# Designing a minibinder for a bacterial deaminase-reductase domain

The binder covered an exposed β-strand of the target, a bacterial bifunctional deaminase-reductase C-terminal domain-containing protein, along with the neighbouring helices and loops. This surface mixed hydrophobic side chains with several acidic ones. All structures and binding outcomes described here were computed rather than measured.

Target sequence: MGKVITHMTMSLDGFIADPNDDVGELFAWYDAGATAVPSANEDIGFHVDDADADMLAELTGNAGALVSGRRLFDVADGWGDNHPVGAPVVVVTHQPPPDAATRWPTTTFVDDVGTAISRARQMAGDRDVIIASPTIIQQALDLELVDEICVSLVPVLFGDGIRYFGPLANGHQLLDDPDRGTRAPGDTPALRHRRQNR

Starting design, an 88-residue minibinder: SNVLHFRFSMEELKKARRELFKKFGVKGAEDIDKEILKEIYEYLEKVAKEPGNGRRAFALFIIAAMLDGVEFDDPEELRRFIEALRSN

Computed backbone of the complex, before any changes:
Amino acid sequence: MGKVITHMTMSLDGFIADPNDDVGELFAWYDAGATAVPSANEDIGFHVDDADADMLAELTGNAGALVSGRRLFDVADGWGDNHPVGAPVVVVTHQPPPDAATRWPTTTFVDDVGTAISRARQMAGDRDVIIASPTIIQQALDLELVDEICVSLVPVLFGDGIRYFGPLANGHQLLDDPDRGTRAPGDTPALRHRRQNR
Amino acid sequence: SNVLHFRFSMEELKKARRELFKKFGVKGAEDIDKEILKEIYEYLEKVAKEPGNGRRAFALFIIAAMLDGVEFDDPEELRRFIEALRSN
Repeated sequence: MGKVITHMTMSLDGFIADPNDDVGELFAWYDAGATAVPSANEDIGFHVDDADADMLAELTGNAGALVSGRRLFDVADGWGDNHPVGAPVVVVTHQPPPDAATRWPTTTFVDDVGTAISRARQMAGDRDVIIASPTIIQQALDLELVDEICVSLVPVLFGDGIRYFGPLANGHQLLDDPDRGTRAPGDTPALRHRRQNR
Repeated sequence: SNVLHFRFSMEELKKARRELFKKFGVKGAEDIDKEILKEIYEYLEKVAKEPGNGRRAFALFIIAAMLDGVEFDDPEELRRFIEALRSN
């Protein structure tokens, strides 16, 4: 059975976009090498170093569907309804673009992450589903729908922005042993760090 | 290139979490105060400096970063860890 895999490029200090949701220099490596990445879309090409091309081939070589958030879809102009990986795309949004059926007839639009991953699994069959959008990844982790995490770590510092690994609403429960509920209540310590609402 | 690529199954991450919690004698993120967090930084850097341990060190970092109520708020400690990953 195929895997649900997350992938994002991340700064050394843990950010996948700046505060304006711009990826900036994080994506520079997609155009910093001599090796052309195979692309199903002649208008969208990447040139990377050989080791990066090997990683991309391994990550995407068994991809059967992709899941994207709305902002990534908008920035890419929907990849012209032909993603470079050559797999169908499911976009999570409450407000599909007005001309979606005309401009992106093979792109699927759904309004929640659980539905998006279920549809992507159906499209992928025995192949993998790749998720590449920050809030979609975080929601998929909270729903316990992710099998593997992939990180491309680049040598930049953002200082602020959108984290790849933000605090999960269910972080302890998602990663805990099944016997978590049998722990003695009297051993619960005082909270030592300020917790953020989600 | 200068890009490092890491890929983990969720089972590998659960194992890394058990290792981290056992090492520091904690049951969850709410047991991690500033002193324990500093020891975690030092441990991550130490593991990352061992040849061939970069992937394991990064798995431990991911787990610590994902724990509720734990913030890596010391950029110099984080910088040392990442430099150790890149050097080994």

The binder's strand, residues 4 to 8, paired through backbone hydrogen bonds with target Leu153, Val151 and Ile149, while its helices covered the adjacent surface. Every change was made in the binder, and each variant was compared with the reference, the best design up to that point.

## 1. Arg17Met/Asp33Trp

The Arg17Met/Asp33Trp variant was predicted to lose affinity. In the first helix, Arg17 had formed a salt bridge with target Asp176, hydrogen-bonded to His172 and rested against Leu175. Uncharged methionine kept none of this, while Trp33, in a binder loop, reached target Arg195 in a shifted pose. Losing the arginine was a plausible cause, though it was not tested alone.

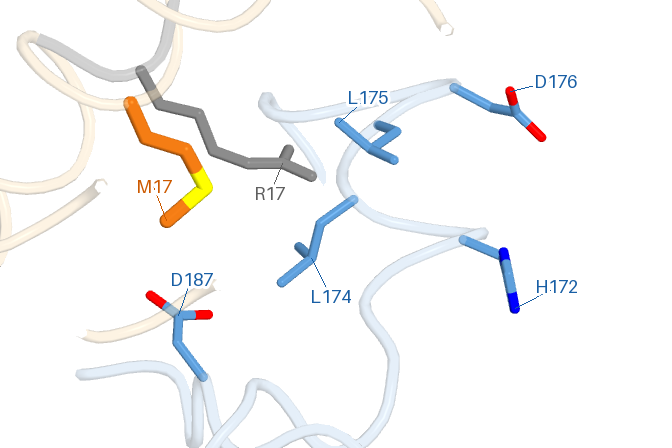
Arg17Met near target His172, Leu175 and Asp176, with the old side chain gray, the new one orange and target residues blue. Only one of the repeated predictions is pictured each time, with dashes for its possible hydrogen bonds; some don't hold up in repeat predictions, and the text doesn't count them.

## 2. Asn2Met/Phe6Leu

In the model, Asn2Met/Phe6Leu seemed to bind about as strongly as the reference, and it was not kept. Loop residue 2 still lay against target Pro155, and strand residue 6 still bonded to target Val151. That bond used the backbone, which may explain why the aromatic ring was dispensable.

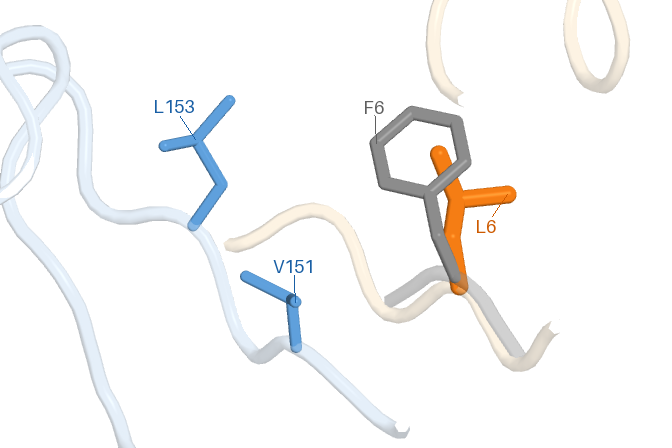
Phe6Leu beside target Val151 and Leu153.

## 3. Arg7Ile

The predicted effect of Arg7Ile was neither stronger nor weaker binding, so the reference stood. This strand position gave up its salt bridge to target Glu148, but isoleucine still touched Glu148 and Cys150. The pose shifted, and new contacts with target Val146 and Leu157 may have offset the lost charge pair.

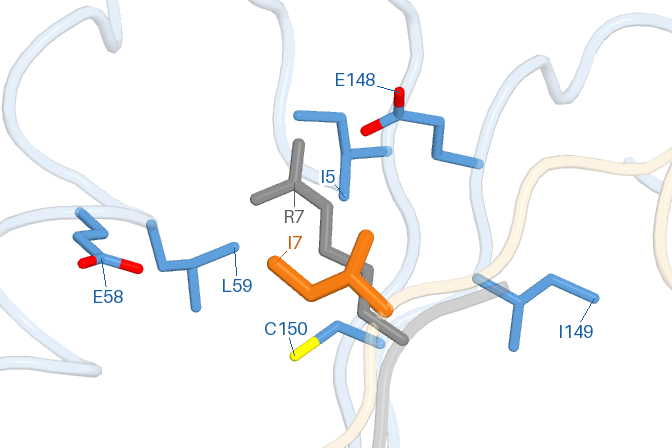
Arg7Ile near target Glu148, Ile149 and Cys150.

## 4. Ile82Arg

The Ile82Arg variant was predicted to gain affinity and became the reference. In the fourth helix, isoleucine had touched target Leu12. Arginine kept that contact and also reached target Pro155, while binder Pro75 met target Leu157. No salt bridge appeared, so the side chain's length may have mattered more than its charge.

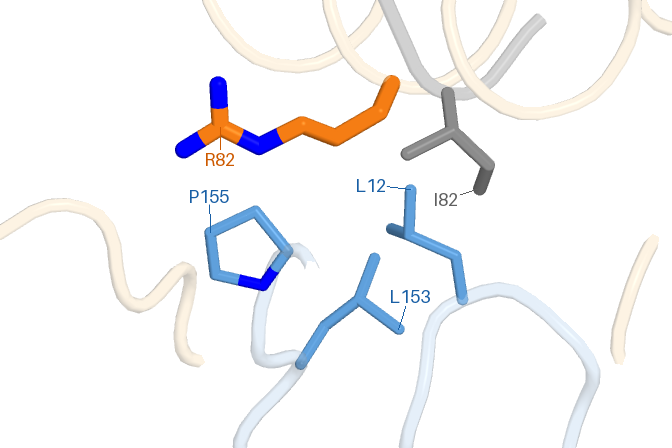
Ile82Arg with target Leu12, Leu153 and Pro155.

## 5. His5Met/Leu78Trp

As modelled, His5Met/Leu78Trp seemed to bind far less strongly than the reference. From the strand, His5 had hydrogen-bonded to target Asp52 and Ser152 while lying against Trp29 and Met55. Methionine offered only nonpolar contact with target Met55 and Cys150. In the fourth helix, Trp78 retained target Leu12 and Asp13 but lost Leu157. The missing hydrogen bonds were a likely cost, although the bulky tryptophan could have contributed.

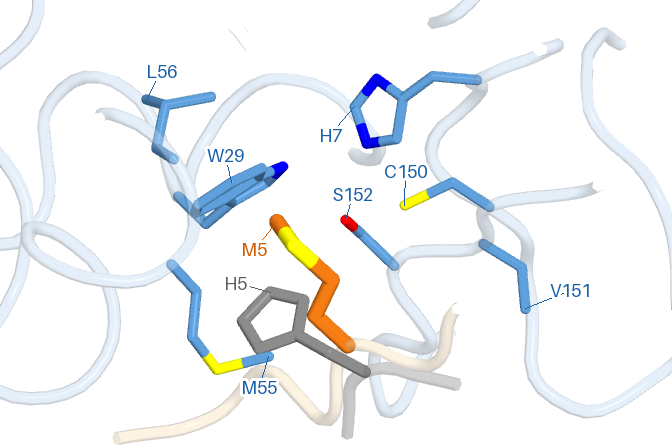
His5Met among target Trp29, Met55, Cys150 and Ser152.

## 6. Phe8Arg/Lys14Arg/Ile62Leu

The expected effect of Phe8Arg/Lys14Arg/Ile62Leu was stronger binding, and all three changes were carried forward. Strand residue 8 kept its backbone bond to target Ile149. Residue 14, in the first helix, lost target Leu175, and residue 62, in the third, exchanged target Phe165 for glancing contact with Leu12 and Leu153. The pose shifted, bringing binder Leu4 against target Leu153 and binder Ile63 against target Val151. These mixed gains and losses did not single out a cause.

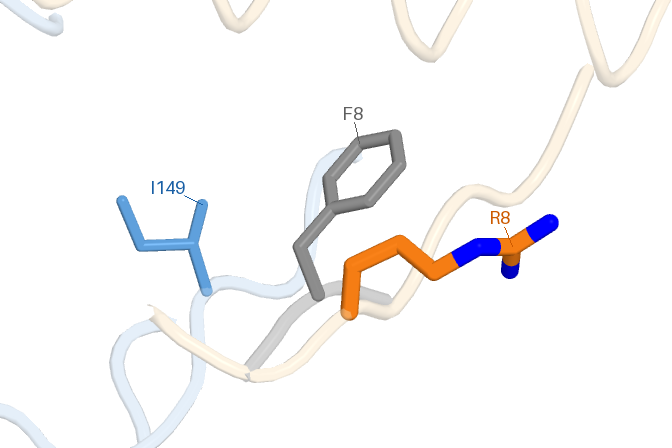
Phe8Arg beside target Ile149.

## 7. Phe6Ile/Arg8Asp/Lys27Leu

The Phe6Ile/Arg8Asp/Lys27Leu variant was predicted to lose much of its affinity. The pose moved, yet both strand positions kept their backbone bonds, and loop residue 27 had no lasting target contact before or after. Aspartate is a poor strand former and would add negative charge near target Asp147 and Glu148. That made Asp8 a suspect, but the contacts did not settle the matter.

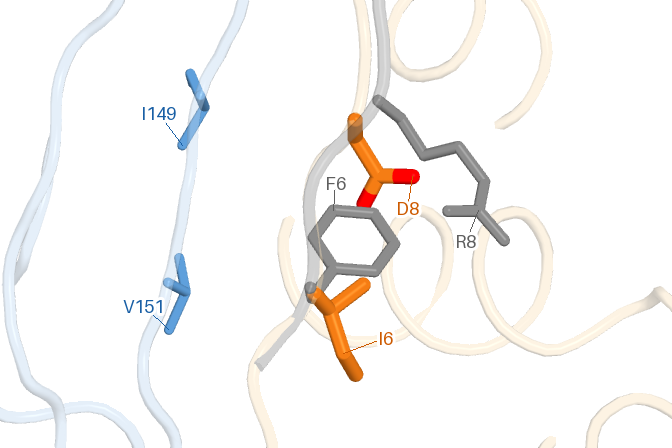
Phe6Ile and Arg8Asp alongside target Ile149 and Val151.

## 8. Arg8Phe

In the model, Arg8Phe seemed to bind less strongly than the reference. The backbone bond to target Ile149 survived, but the pose shifted: binder Leu4 and Ile63 lost contacts with the target strand as Phe58 regained them. This single reversal showed that arginine was favored in this background. It had no steady side-chain partner, so a general attraction to the acidic surroundings was one possible reason.

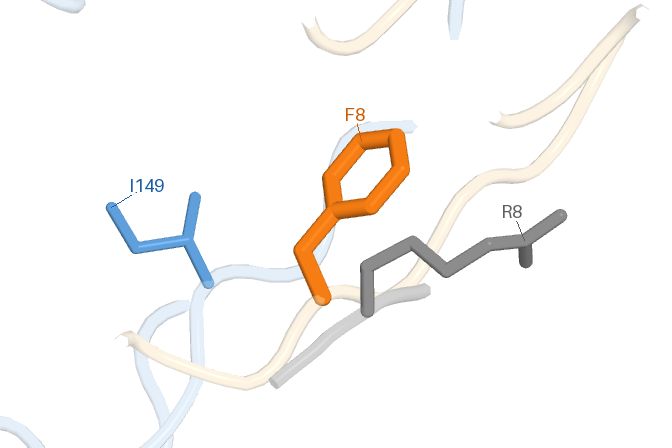
Arg8Phe next to target Ile149.

## 9. His5Asn/Arg7Thr/Met10Val

The predicted effect of His5Asn/Arg7Thr/Met10Val was far weaker binding. The variant could not be placed reliably on the target, so its contacts were unknown. Previously, His5 had bonded to target Asp52 and Ser152, Arg7 had paired with target Glu148, and binder Met10 had lain against target Val146, Asp147 and Ile149. Smaller side chains at all three sites probably removed too much support along the strand.

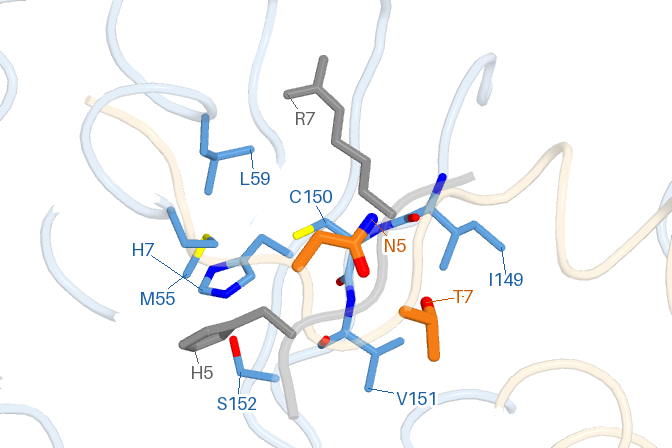
His5Asn and Arg7Thr, laid onto the earlier design's pose, near target Met55, Cys150 and Ser152.

## 10. Phe6Val

The Phe6Val variant was predicted to keep about the affinity of the reference and was not adopted. Valine, which suits β-strands, preserved the backbone bond to target Val151, although binder Leu4 and His5 lost some packing. As in variant 2, position 6 appeared to contribute mainly through its backbone.

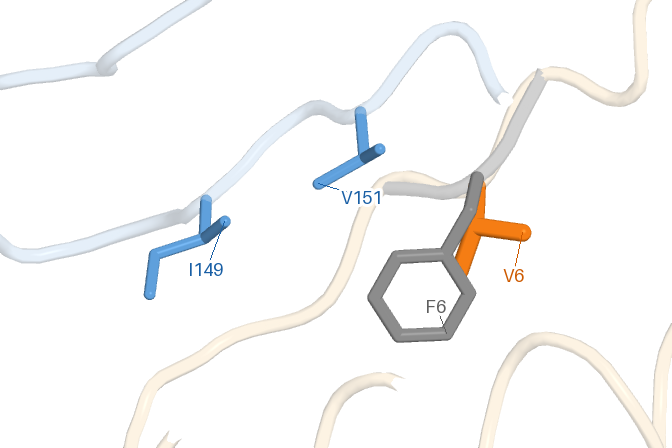
Phe6Val with target Ile149 and Val151.

## 11. Glu30Leu/Asp68Glu

As computed, Glu30Leu/Asp68Glu seemed to bind far less strongly than the reference. Neither original residue had a stable target contact in that design. Leu30, in a loop, only grazed target Leu174 and Leu191, and Glu68, in the third helix, found no partner. The contacts did not explain so large a loss.

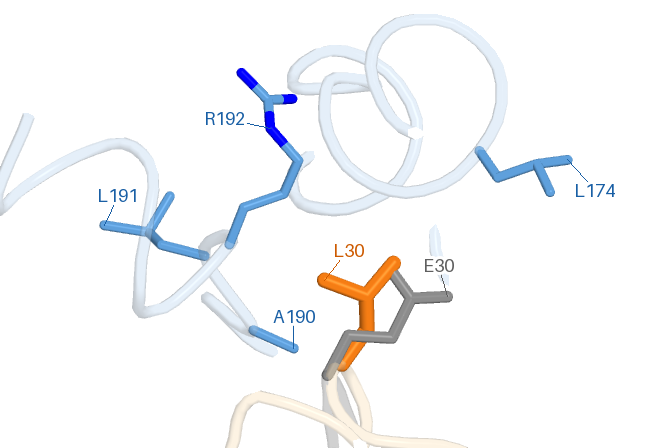
Glu30Leu near target Leu174 and Leu191, with the old binder laid onto the new pose.

## 12. Arg8Phe/Met10Leu

The expected effect of Arg8Phe/Met10Leu was stronger binding, and this variant became the reference. Residue 8 kept its backbone bond to target Ile149. At the start of the first helix, Leu10 preserved methionine's backbone bond to target Asp147 and its contacts with Val146, Asp147 and Ile149, and added Glu148. Because Arg8Phe alone had been unfavorable in the same background, the gain could be assigned to Met10Leu. Branched, less flexible leucine presumably fitted this patch more snugly.

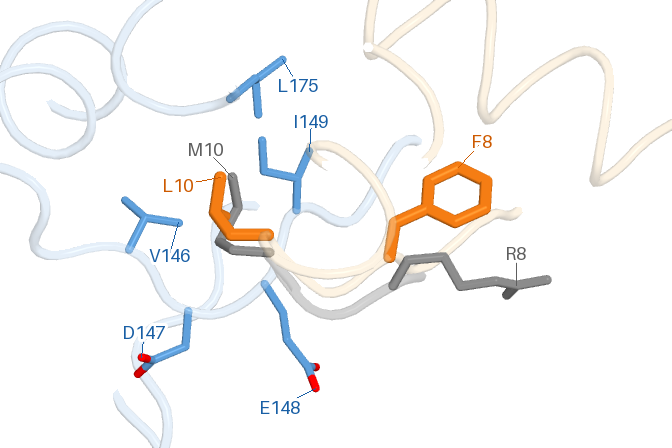
Met10Leu and Arg8Phe with target Val146, Asp147, Glu148 and Ile149.

## 13. Leu67Ala

The Leu67Ala variant was predicted to lose affinity. From the third helix, Leu67 had reached a hydrophobic cluster of target Ile149, Phe165 and Leu175. Alanine merely brushed target His172, and binder Leu10 also lost much of its packing. A methyl group was probably too small to fill the space.

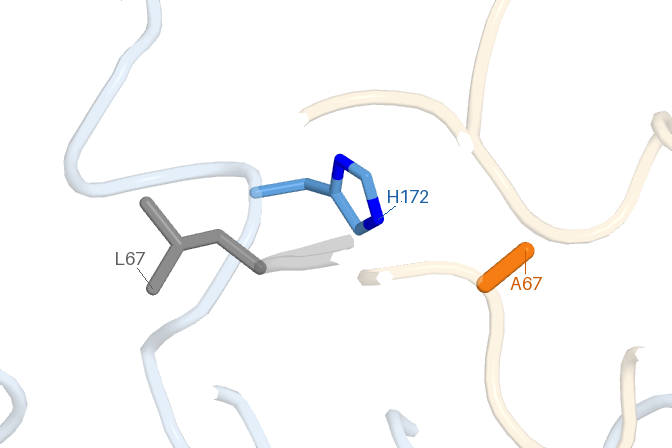
Leu67Ala near target His172, with the old binder laid onto the new pose.

## 14. Leu62His/Phe72Ser

In the model, Leu62His/Phe72Ser seemed to bind far less strongly than the reference. His62 replaced a light contact with target Leu12 by a hydrogen bond to its backbone, while loop residue 72 lost a marginal contact with target Asp13. Binder Leu10 also lost packing. Both changes swapped hydrophobic side chains for polar ones and may have disturbed the binder's own core, outweighing the new bond.

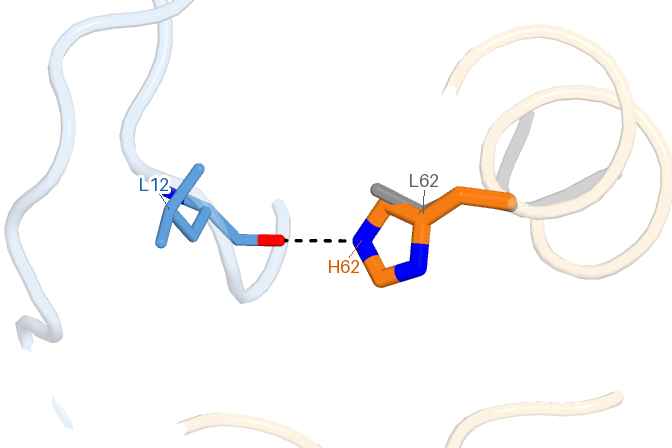
Leu62His beside target Leu12.

## 15. Leu13Asp/Leu85Val

The predicted effect of Leu13Asp/Leu85Val was far weaker binding, and no dependable bound arrangement emerged. Leu13, in the first helix, had rested on target Ile149, whereas Leu85, in the fourth, had only skimmed target Leu12 and Leu153. Burying a carboxylate against isoleucine is costly, so Leu13Asp was the likelier cause, though it was not isolated.

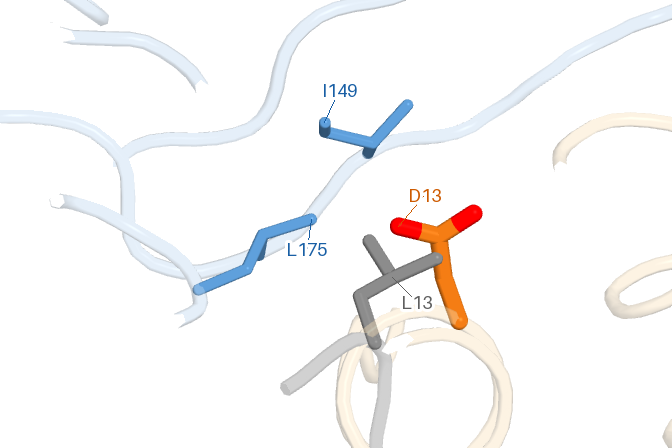
Leu13Asp, laid onto the earlier design's pose, near target Ile149 and Leu175.

## 16. Leu13Tyr/Gly69Ala

The Leu13Tyr/Gly69Ala variant was predicted to suffer a large loss of affinity. Tyr13 gave up target Ile149 and scarcely reached Phe165. The pose shifted, and binder Leu10 lost its packing against target Val146 and Asp147. Tyrosine may have been too bulky for the site. Residue 69 held no steady target contact in either form, but replacing glycine could have strained its loop.

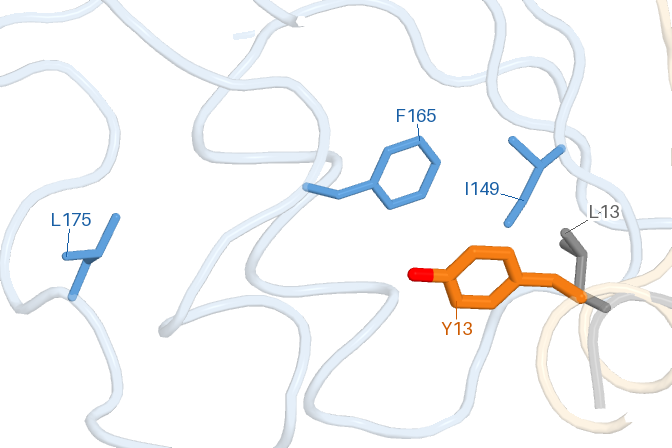
Leu13Tyr among target Ile149, Phe165 and Leu175.

## 17. Phe8Leu/Glu30Asn/Ile32Leu

As modelled, Phe8Leu/Glu30Asn/Ile32Leu seemed to bind far less strongly than the reference. Residue 8 retained its backbone bond to target Ile149, and loop residues 30 and 32 had no persistent target contact before or after. In the shifted pose, binder Phe6 left target Leu153 and binder Leu10 left target Val146, while other contacts formed. These rearrangements gave no clear explanation.

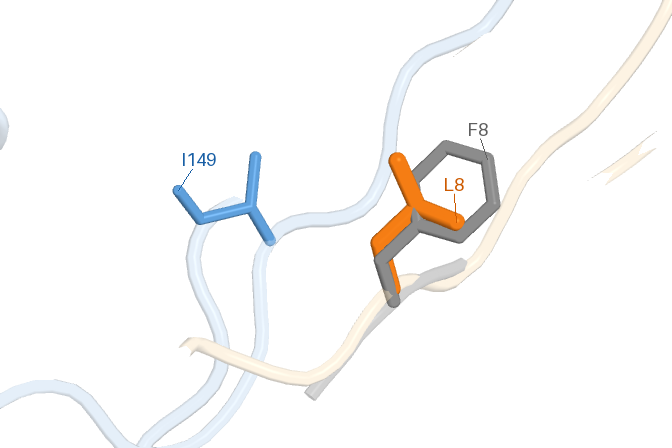
Phe8Leu next to target Ile149.

## The best design and what the target wanted

Variant 12 was the best overall and was predicted to bind far more strongly than the starting design. It carried Met10Leu/Lys14Arg/Ile62Leu/Ile82Arg, with position 8 back at its original phenylalanine.

Final sequence: SNVLHFRFSLEELRKARRELFKKFGVKGAEDIDKEILKEIYEYLEKVAKEPGNGRRAFALFLIAAMLDGVEFDDPEELRRFREALRSN

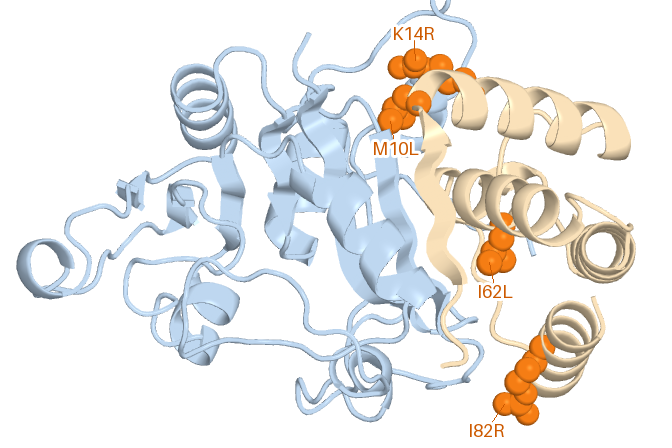
The final complex, with the target pale blue, the binder pale orange and side chains that differ from the start as orange spheres.

The predictions favored a binder strand paired with target Ile149, Val151 and Leu153, with histidine at position 5 to hydrogen-bond to target Asp52 and Ser152. Position 6 accepted leucine or valine, and position 7 accepted isoleucine. Arginine outperformed phenylalanine at position 8 in the one direct comparison, but was never combined with Leu10.

Around the strand, the predictions favored leucines at binder positions 10, 13 and 67, all converging on target Ile149, and a long arginine at 82 reaching target Pro155. They were also consistent with keeping Arg17 opposite target Asp176. They argued against truncating Leu67 and, less certainly because the changes came in groups, against replacing His5, placing aspartate at 8, putting a charged or bulky residue at 13, or making positions 62 and 72 polar.